# Editing an antibody Fv against a pentapeptide repeat protein

The starting design is an antibody Fv whose heavy chain (HC) and light chain (LC) both rest on loops of a pentapeptide repeat-containing protein from an unclassified Microcoleus. All structures and outcomes here are predicted by a model, and none has been checked by experiment.

Starting design: VH: DVQLQESGPSLVKPSQTLSLTCSVTGDSISIKVWSWIRKFPGNRLEYMGYVTSRGYTGYNPSLKSRISITRDTSKNQYYLDLNSVTTEDTATYYCANYDGVYWGQGTLVTVSA VL: DIVLTQSPATLSVTPGNSVSLSCRASQSIDDKLHWYQQKSHESPRLLIKYASTLLSGIPSRFSGSGSGTDFTLSINSVETEDFGMYFCQQRLEQVGTFGGGTKLEIK

Target: MSTLTLASTDLSGSVLIGARISNSNFRKANLTNTNLDGADLRFSDLRDANLSNANLRNANMDGASLDRASMAGTTMSDGRKNQ

Predicted complex (target, then binder):
Amino acid sequence: MSTLTLASTDLSGSVLIGARISNSNFRKANLTNTNLDGADLRFSDLRDANLSNANLRNANMDGASLDRASMAGTTMSDGRKNQ
Amino acid sequence: DVQLQESGPSLVKPSQTLSLTCSVTGDSISIKVWSWIRKFPGNRLEYMGYVTSRGYTGYNPSLKSRISITRDTSKNQYYLDLNSVTTEDTATYYCANYDGVYWGQGTLVTVSA
Amino acid sequence: DIVLTQSPATLSVTPGNSVSLSCRASQSIDDKLHWYQQKSHESPRLLIKYASTLLSGIPSRFSGSGSGTDFTLSINSVETEDFGMYFCQQRLEQVGTFGGGTKLEIK
């Protein structure tokens, strides 16, 4: 499951609770409205991804690249909503 | 702002363990990934390894049997232990954040009889 | 193991001229290459991440290009403060290796 290539993929609305998606390429992926609660995103490339309104509660984001990712309305790993 | 500072001995004898401390201010070590890098005489850089926000480590395969990176979150410090050193381990040792944006000033460690 | 080969090992230049430094990877690393500068008695300084993204505060005379296996750091109109070592690092792996470096020195 780790080390996936999902660049530019439309994953909007997906339920990915606890998903093991470390070291994965999500560049430019549409992750809007996804449920990533508890997901393992360590060392994943999320550059230019759209995480608007995604749920990242308890997600592990160690070493992840988030440059230019959209995060409006995203629930952060600590449970706070991003504006 | 984040500041990192290496400390430890400047001289270590062959076969001993090289032990260094990185003291971090301006950020908590428990929420980020932290690295050790060294520069040999002759200006070659080697990435040694990292420790994650949850305490997991990743090591350069060339050092795997000799390296240990640990941390003490109560002191906001993380550590390098390099076992069984030889003169070829003489280098300037740096601590840095994983992204490579913040670096300590470096500490020269000489391994000599 | 991913090997990064930097060339030339030493590059002599007169200030005001432009230079290009090469980093070649032994296998494709996509755009996952960082460039660092290290001047004498200083720690490394990240200049460019992901082959072409200039960090904030780095002068615009620095630029990076390339993907796959061949990467270039370019310095337009070299200034005296630019002399020193330049290193590339692959970031495809979690434990990313460095190239051997290029020394940029005054001609």

Numbering runs sequentially along each chain, without an antibody scheme. Binder residues carry HC or LC, and all others belong to the target.

HC Y50, HC Y98 and LC Q94 gather around the target's F43. HC Y98 also lies against G63, and LC Q94 hydrogen-bonds to N23. HC V33 rests against D62, which HC S53 holds through backbone and side-chain hydrogen bonds, while HC R54 leans on N60. Salt bridges join LC D31 to R27 and R47, LC K32 to D45, and LC K49 to D67. LC Y50 lies along R47 and hydrogen-bonds to S65.

## LC Q94→E / LC G96→F

What happens when CDR-L3 gains an acid and an aromatic ring? The variant ranks lower than the starting design. LC Q94 meets N23 and F43 beforehand, while LC G96 has no lasting contact. Afterwards the model cannot place the binder reliably. Losing the amide's hydrogen-bond donor or crowding the loop could each be responsible.

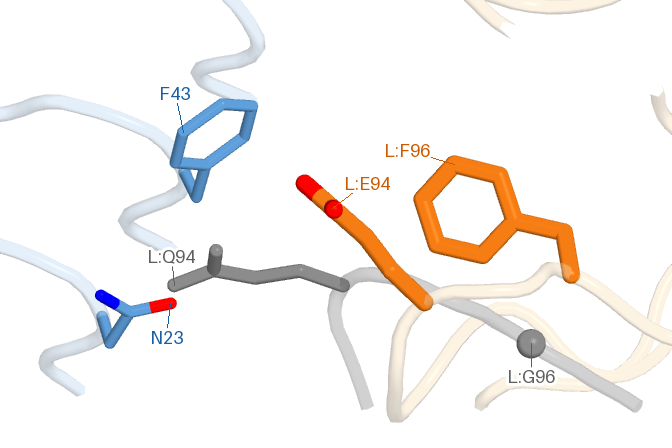
LC Q94→E / LC G96→F near N23 and F43, with old side chains in gray, new ones in orange and target residues in blue. Each close-up shows one of several predicted models, with close polar atoms joined by dashes; some don't hold up in repeat predictions, and the text doesn't count them.

## HC Y56→E

How does glutamate do in place of this CDR-H2 tyrosine? It comes out far ahead in the prediction, giving the best design so far. The tyrosine has no consistent partner, whereas HC E56 forms a salt bridge with R42. The gain probably comes from giving that arginine an opposite charge within reach.

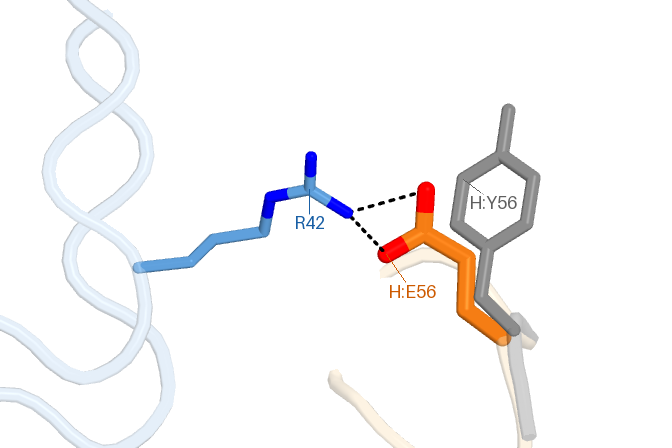
HC Y56→E shown with the target's R42.

## HC I31→V / HC S53→M

What follows from a smaller side chain in CDR-H1 and a longer one in CDR-H2? The pair scores far below the best design so far. HC I31 only grazes D62, but HC S53 hydrogen-bonds to it, and the variant has no dependable placement. Methionine lacks the hydroxyl and needs more room, making it the likelier cause, though the edits are not separated.

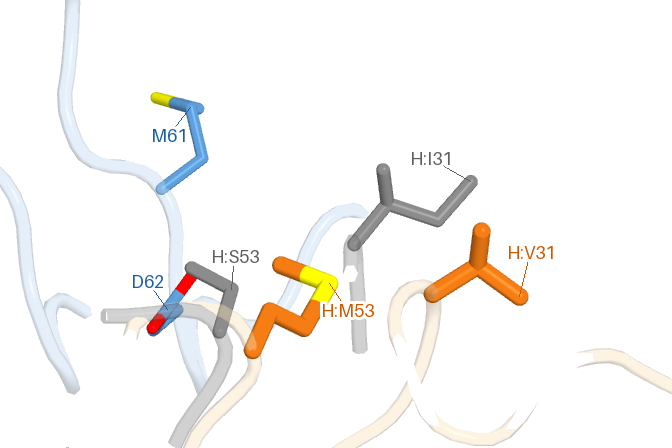
HC I31→V / HC S53→M beside the target's M61 and D62.

## LC D31→E

Does one extra methylene on this CDR-L1 acid matter? It does, and the variant is inferior by the score. Glutamate keeps the salt bridges to R27 and R47 but also comes close to D45. Repulsion between the two acids may explain why the shorter aspartate suits this spot.

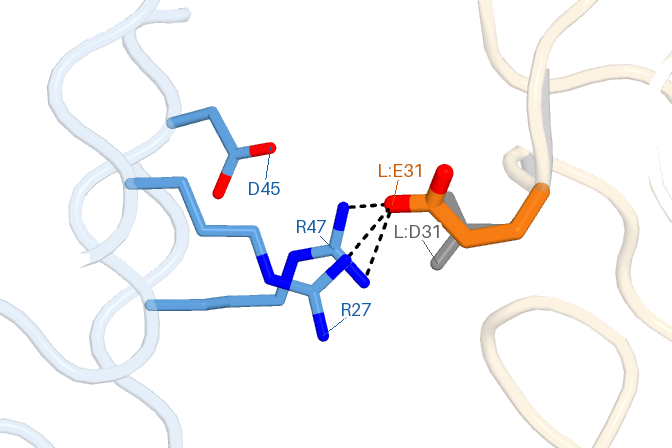
LC D31→E among the target's R27, D45 and R47.

## HC E56→S / LC D31→N

What if two acids become neutral polar residues? The variant falls far behind in the prediction. The acids bridge to R42, R27 and R47, and without them no convincing arrangement emerges. Serine and asparagine can form hydrogen bonds but cannot offset an arginine's charge, which suggests that charge matters at one or both sites.

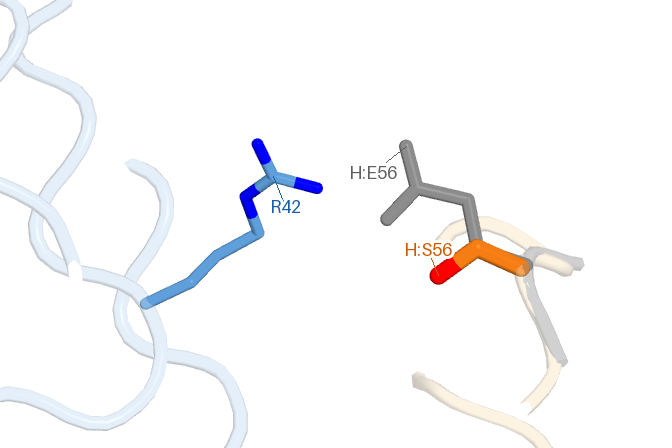
HC E56→S near the target's R42, with the variant laid onto the earlier design's pose.

## HC S53→R / HC Y98→E

How do new charges in CDR-H2 and CDR-H3 fare? Together they rank far lower. They replace the serine that holds D62 and the ring that covers F43 and G63, and the binder's position becomes uncertain. Arginine could in principle pair with D62 but may be too long here, while glutamate is a poor partner for a phenyl ring.

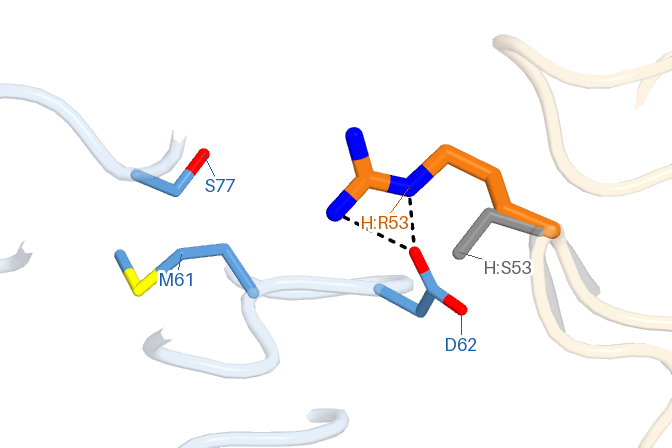
HC S53→R with the target's M61, D62 and S77.

## LC T53→V

What does exchanging a hydroxyl for a methyl do in CDR-L2? The variant scores about level with the best design so far, so threonine stays. Both similarly shaped residues merely brush R68, suggesting that the hydroxyl contributes little.

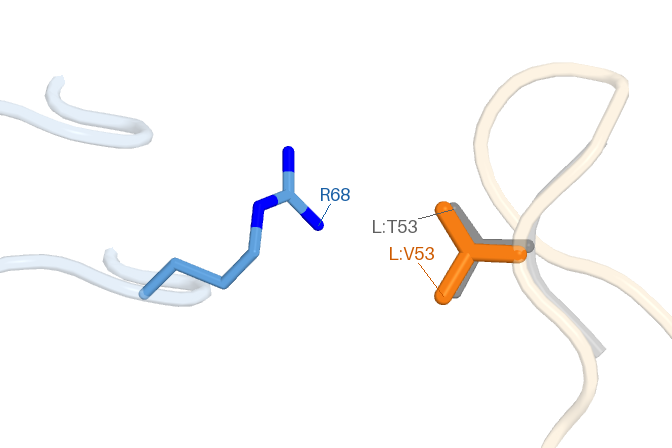
LC T53→V next to the target's R68.

## HC V33→Y / LC T53→N

And a tyrosine in CDR-H1 combined with an asparagine in CDR-L2? This variant is far inferior by the score. HC V33 sits against D62 and LC T53 skims R68, but the edited binder has no trustworthy pose. A large ring might overcrowd the valine's space, although the asparagine's share is unknown.

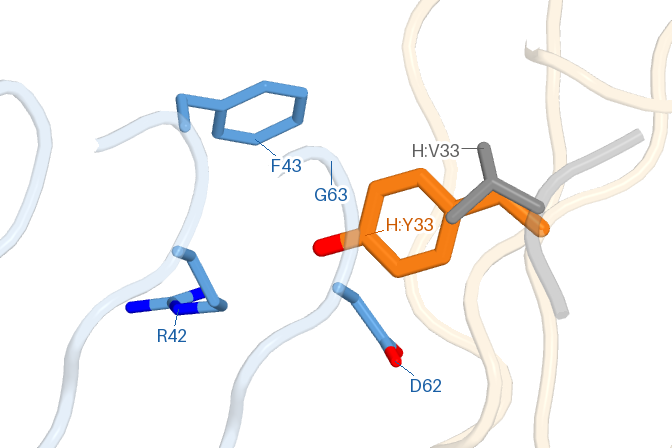
HC V33→Y with the target's R42, F43, D62 and G63.

## HC I29→N / HC S53→H

Where does a variant with asparagine in CDR-H1 and histidine in CDR-H2 land? It comes out behind in the prediction. HC position 29 has no stable target contact either way. HC H53 still hydrogen-bonds to D62, but the backbone bond disappears and HC Y98 loses G63. HC R54 gains a salt bridge with D62, while HC E56 ends up near that same acid. The larger histidine may be shifting the local fit.

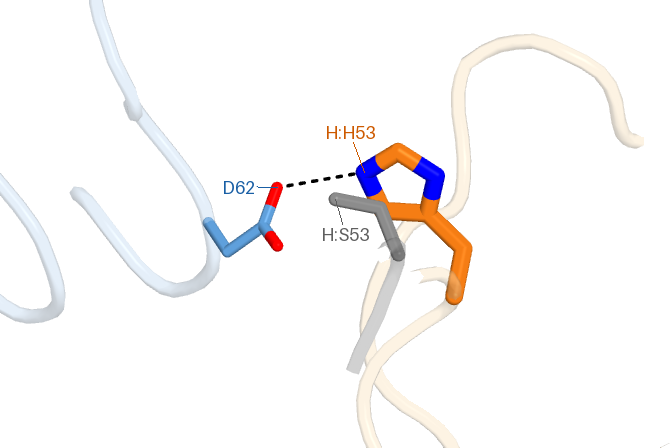
HC S53→H beside the target's D62.

## HC E56→H

How does histidine compare with glutamate here? It scores below it. The salt bridge to R42 vanishes and no steady contact replaces it. Histidine offers no negative charge, so the result fits the idea that R42 favors an acid.

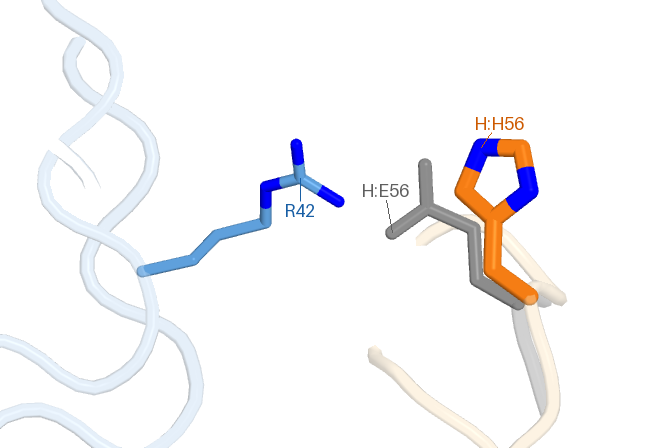
HC E56→H near the target's R42.

## HC V33→L / HC R54→S

What comes of enlarging the valine while shortening the arginine? The variant ranks lower. HC L33 reaches F43 as well as D62, but HC S54 gives up the arginine's contact with N60 and only grazes D62. HC Y98 also loses G63. These losses appear to outweigh the added packing, though neither edit can be blamed alone.

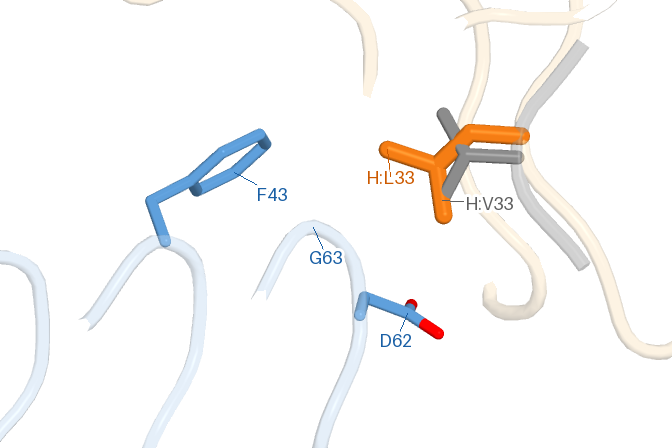
HC V33→L with the target's F43, D62 and G63.

## HC Y98→Q / LC D30→Y

Suppose CDR-H3 loses a tyrosine and CDR-L1 gains one? The result scores far below the best design so far. LC D30 has no regular partner, whereas HC Y98 covers F43 and G63. The model finds no reliable fit for the variant, and the missing CDR-H3 ring is a plausible but unproven reason.

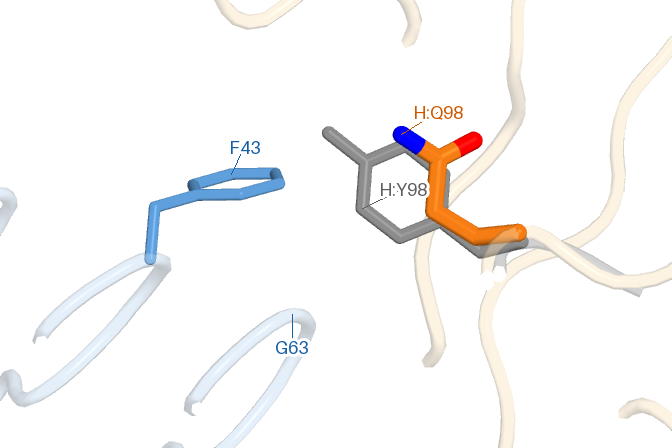
HC Y98→Q near the target's F43 and G63, with the variant superimposed on the earlier design's pose.

## HC I31→M / LC Y50→W

What do methionine in CDR-H1 and tryptophan in CDR-L2 bring? The variant ranks higher, and both edits are carried forward. LC W50 stays against R47, trades the S65 hydrogen bond for packing, and gains a hydrogen bond to D67. An indole offers both a broad face and an NH donor, which seems to suit this patch. HC M31 still brushes D62 and now S77 too, so it may share the credit.

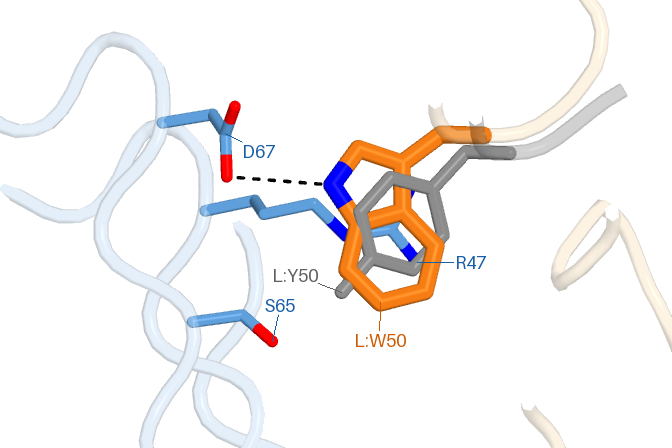
LC Y50→W with the target's R47, S65 and D67.

## HC T52→G / LC T53→D

How does replacing two threonines with glycine and aspartate turn out? The variant is superior by the score and becomes the best design so far. LC D53 turns a glancing contact with R68 into a salt bridge, which the earlier valine could not offer. HC G52 mostly gives up the threonine's packing against D62, and HC R54 gains a hydrogen bond to the N58 backbone. The charge pair, a more flexible CDR-H2, or both may account for the gain.

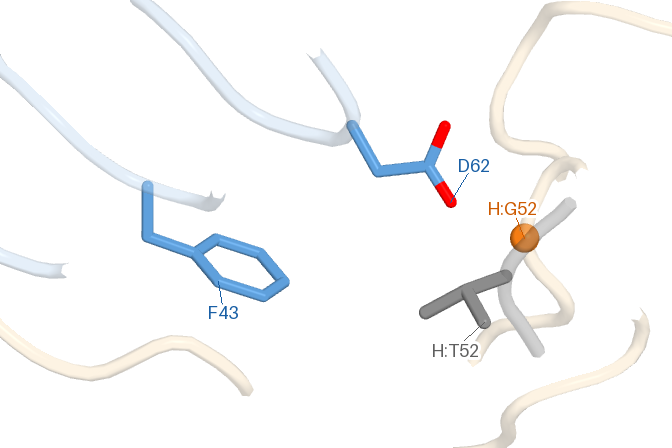
HC T52→G near the target's F43 and D62.

## HC Y98→K / LC K49→R

What about lysine in CDR-H3 with arginine in the LC framework? The pair ends up far behind in the prediction. LC R49 preserves the bridge to D67, but HC K98 scarcely reaches F43 and leaves G63. HC E56 loses its bridge to R42, and LC W50 its hydrogen bond to D67. LC K32 gains a bridge to D45 yet nears R47, and LC D53 nears D67, both like-charge pairings. Removing the ring may unsettle the whole interface.

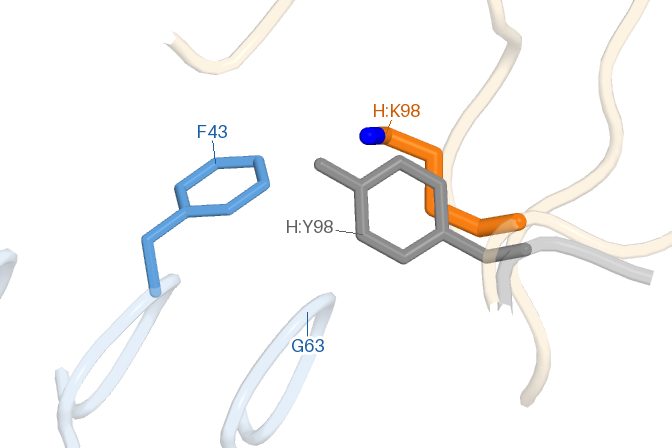
HC Y98→K beside the target's F43 and G63.

## HC Y50→W

Does a larger aromatic in CDR-H2 change the ranking? The variant roughly ties, and tyrosine is kept. Either ring rests against F43, and tryptophan's extra surface finds no new partner.

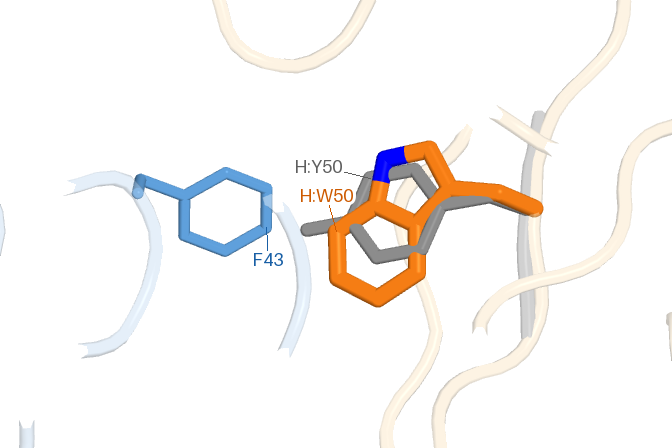
HC Y50→W next to the target's F43.

## HC E56→R

What does reversing this charge do? The variant scores below the best design so far. HC R56 puts a positive charge near R42 where the salt bridge was, and HC R54 loses its contacts with N58 and N60. Repulsion probably disturbs this stretch of the loop.

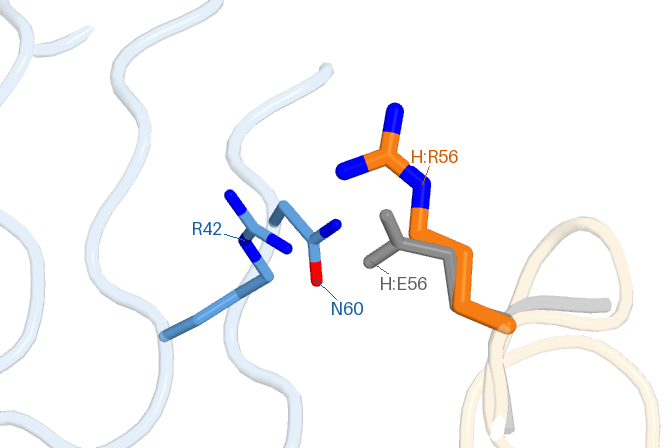
HC E56→R with the target's R42 and N60.

## The final design and what the target favors

The overall best design carries HC I31→M / HC T52→G / HC Y56→E / LC Y50→W / LC T53→D. It ranks far higher than the start and has a confidently predicted interface, in which HC M31 now rests against S77.

Final design: VH: DVQLQESGPSLVKPSQTLSLTCSVTGDSISMKVWSWIRKFPGNRLEYMGYVGSRGETGYNPSLKSRISITRDTSKNQYYLDLNSVTTEDTATYYCANYDGVYWGQGTLVTVSA VL: DIVLTQSPATLSVTPGNSVSLSCRASQSIDDKLHWYQQKSHESPRLLIKWASDLLSGIPSRFSGSGSGTDFTLSINSVETEDFGMYFCQQRLEQVGTFGGGTKLEIK

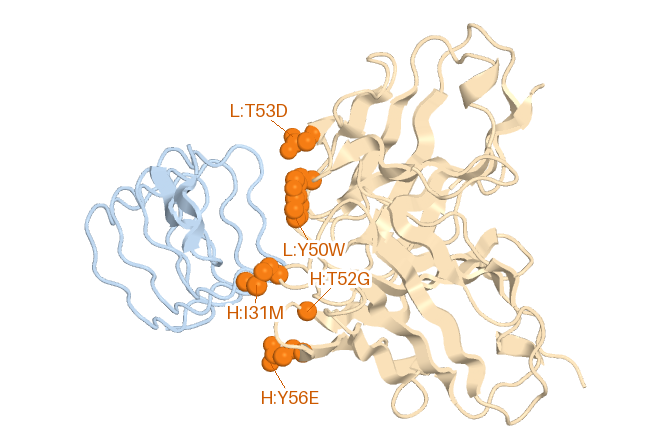
The final complex, with the target in pale blue, the binder in pale orange and side chains that differ from the start as orange spheres.

The predictions favor acids facing the target's arginines: HC E56 at R42, LC D53 at R68, and the short LC D31 at R27 and R47. HC E56 has the clearest support, because single edits isolate it. The target's D67 takes a positive partner in LC K49 and a hydrogen bond from LC W50, whose ring also covers R47 and S65.

Around F43, the predictions favor aromatics at HC positions 50 and 98, alongside LC Q94, which also reaches N23. Around D62 they favor compact residues, HC V33 for packing and HC S53 for hydrogen bonds, with HC R54 holding N58 and N60 nearby.

The changes to avoid are neutralizing the paired acids, bringing like charges together, adding bulk at HC positions 33 and 53, and removing the HC Y98 ring. The last two are less certain, since they are seen only in combination with other edits.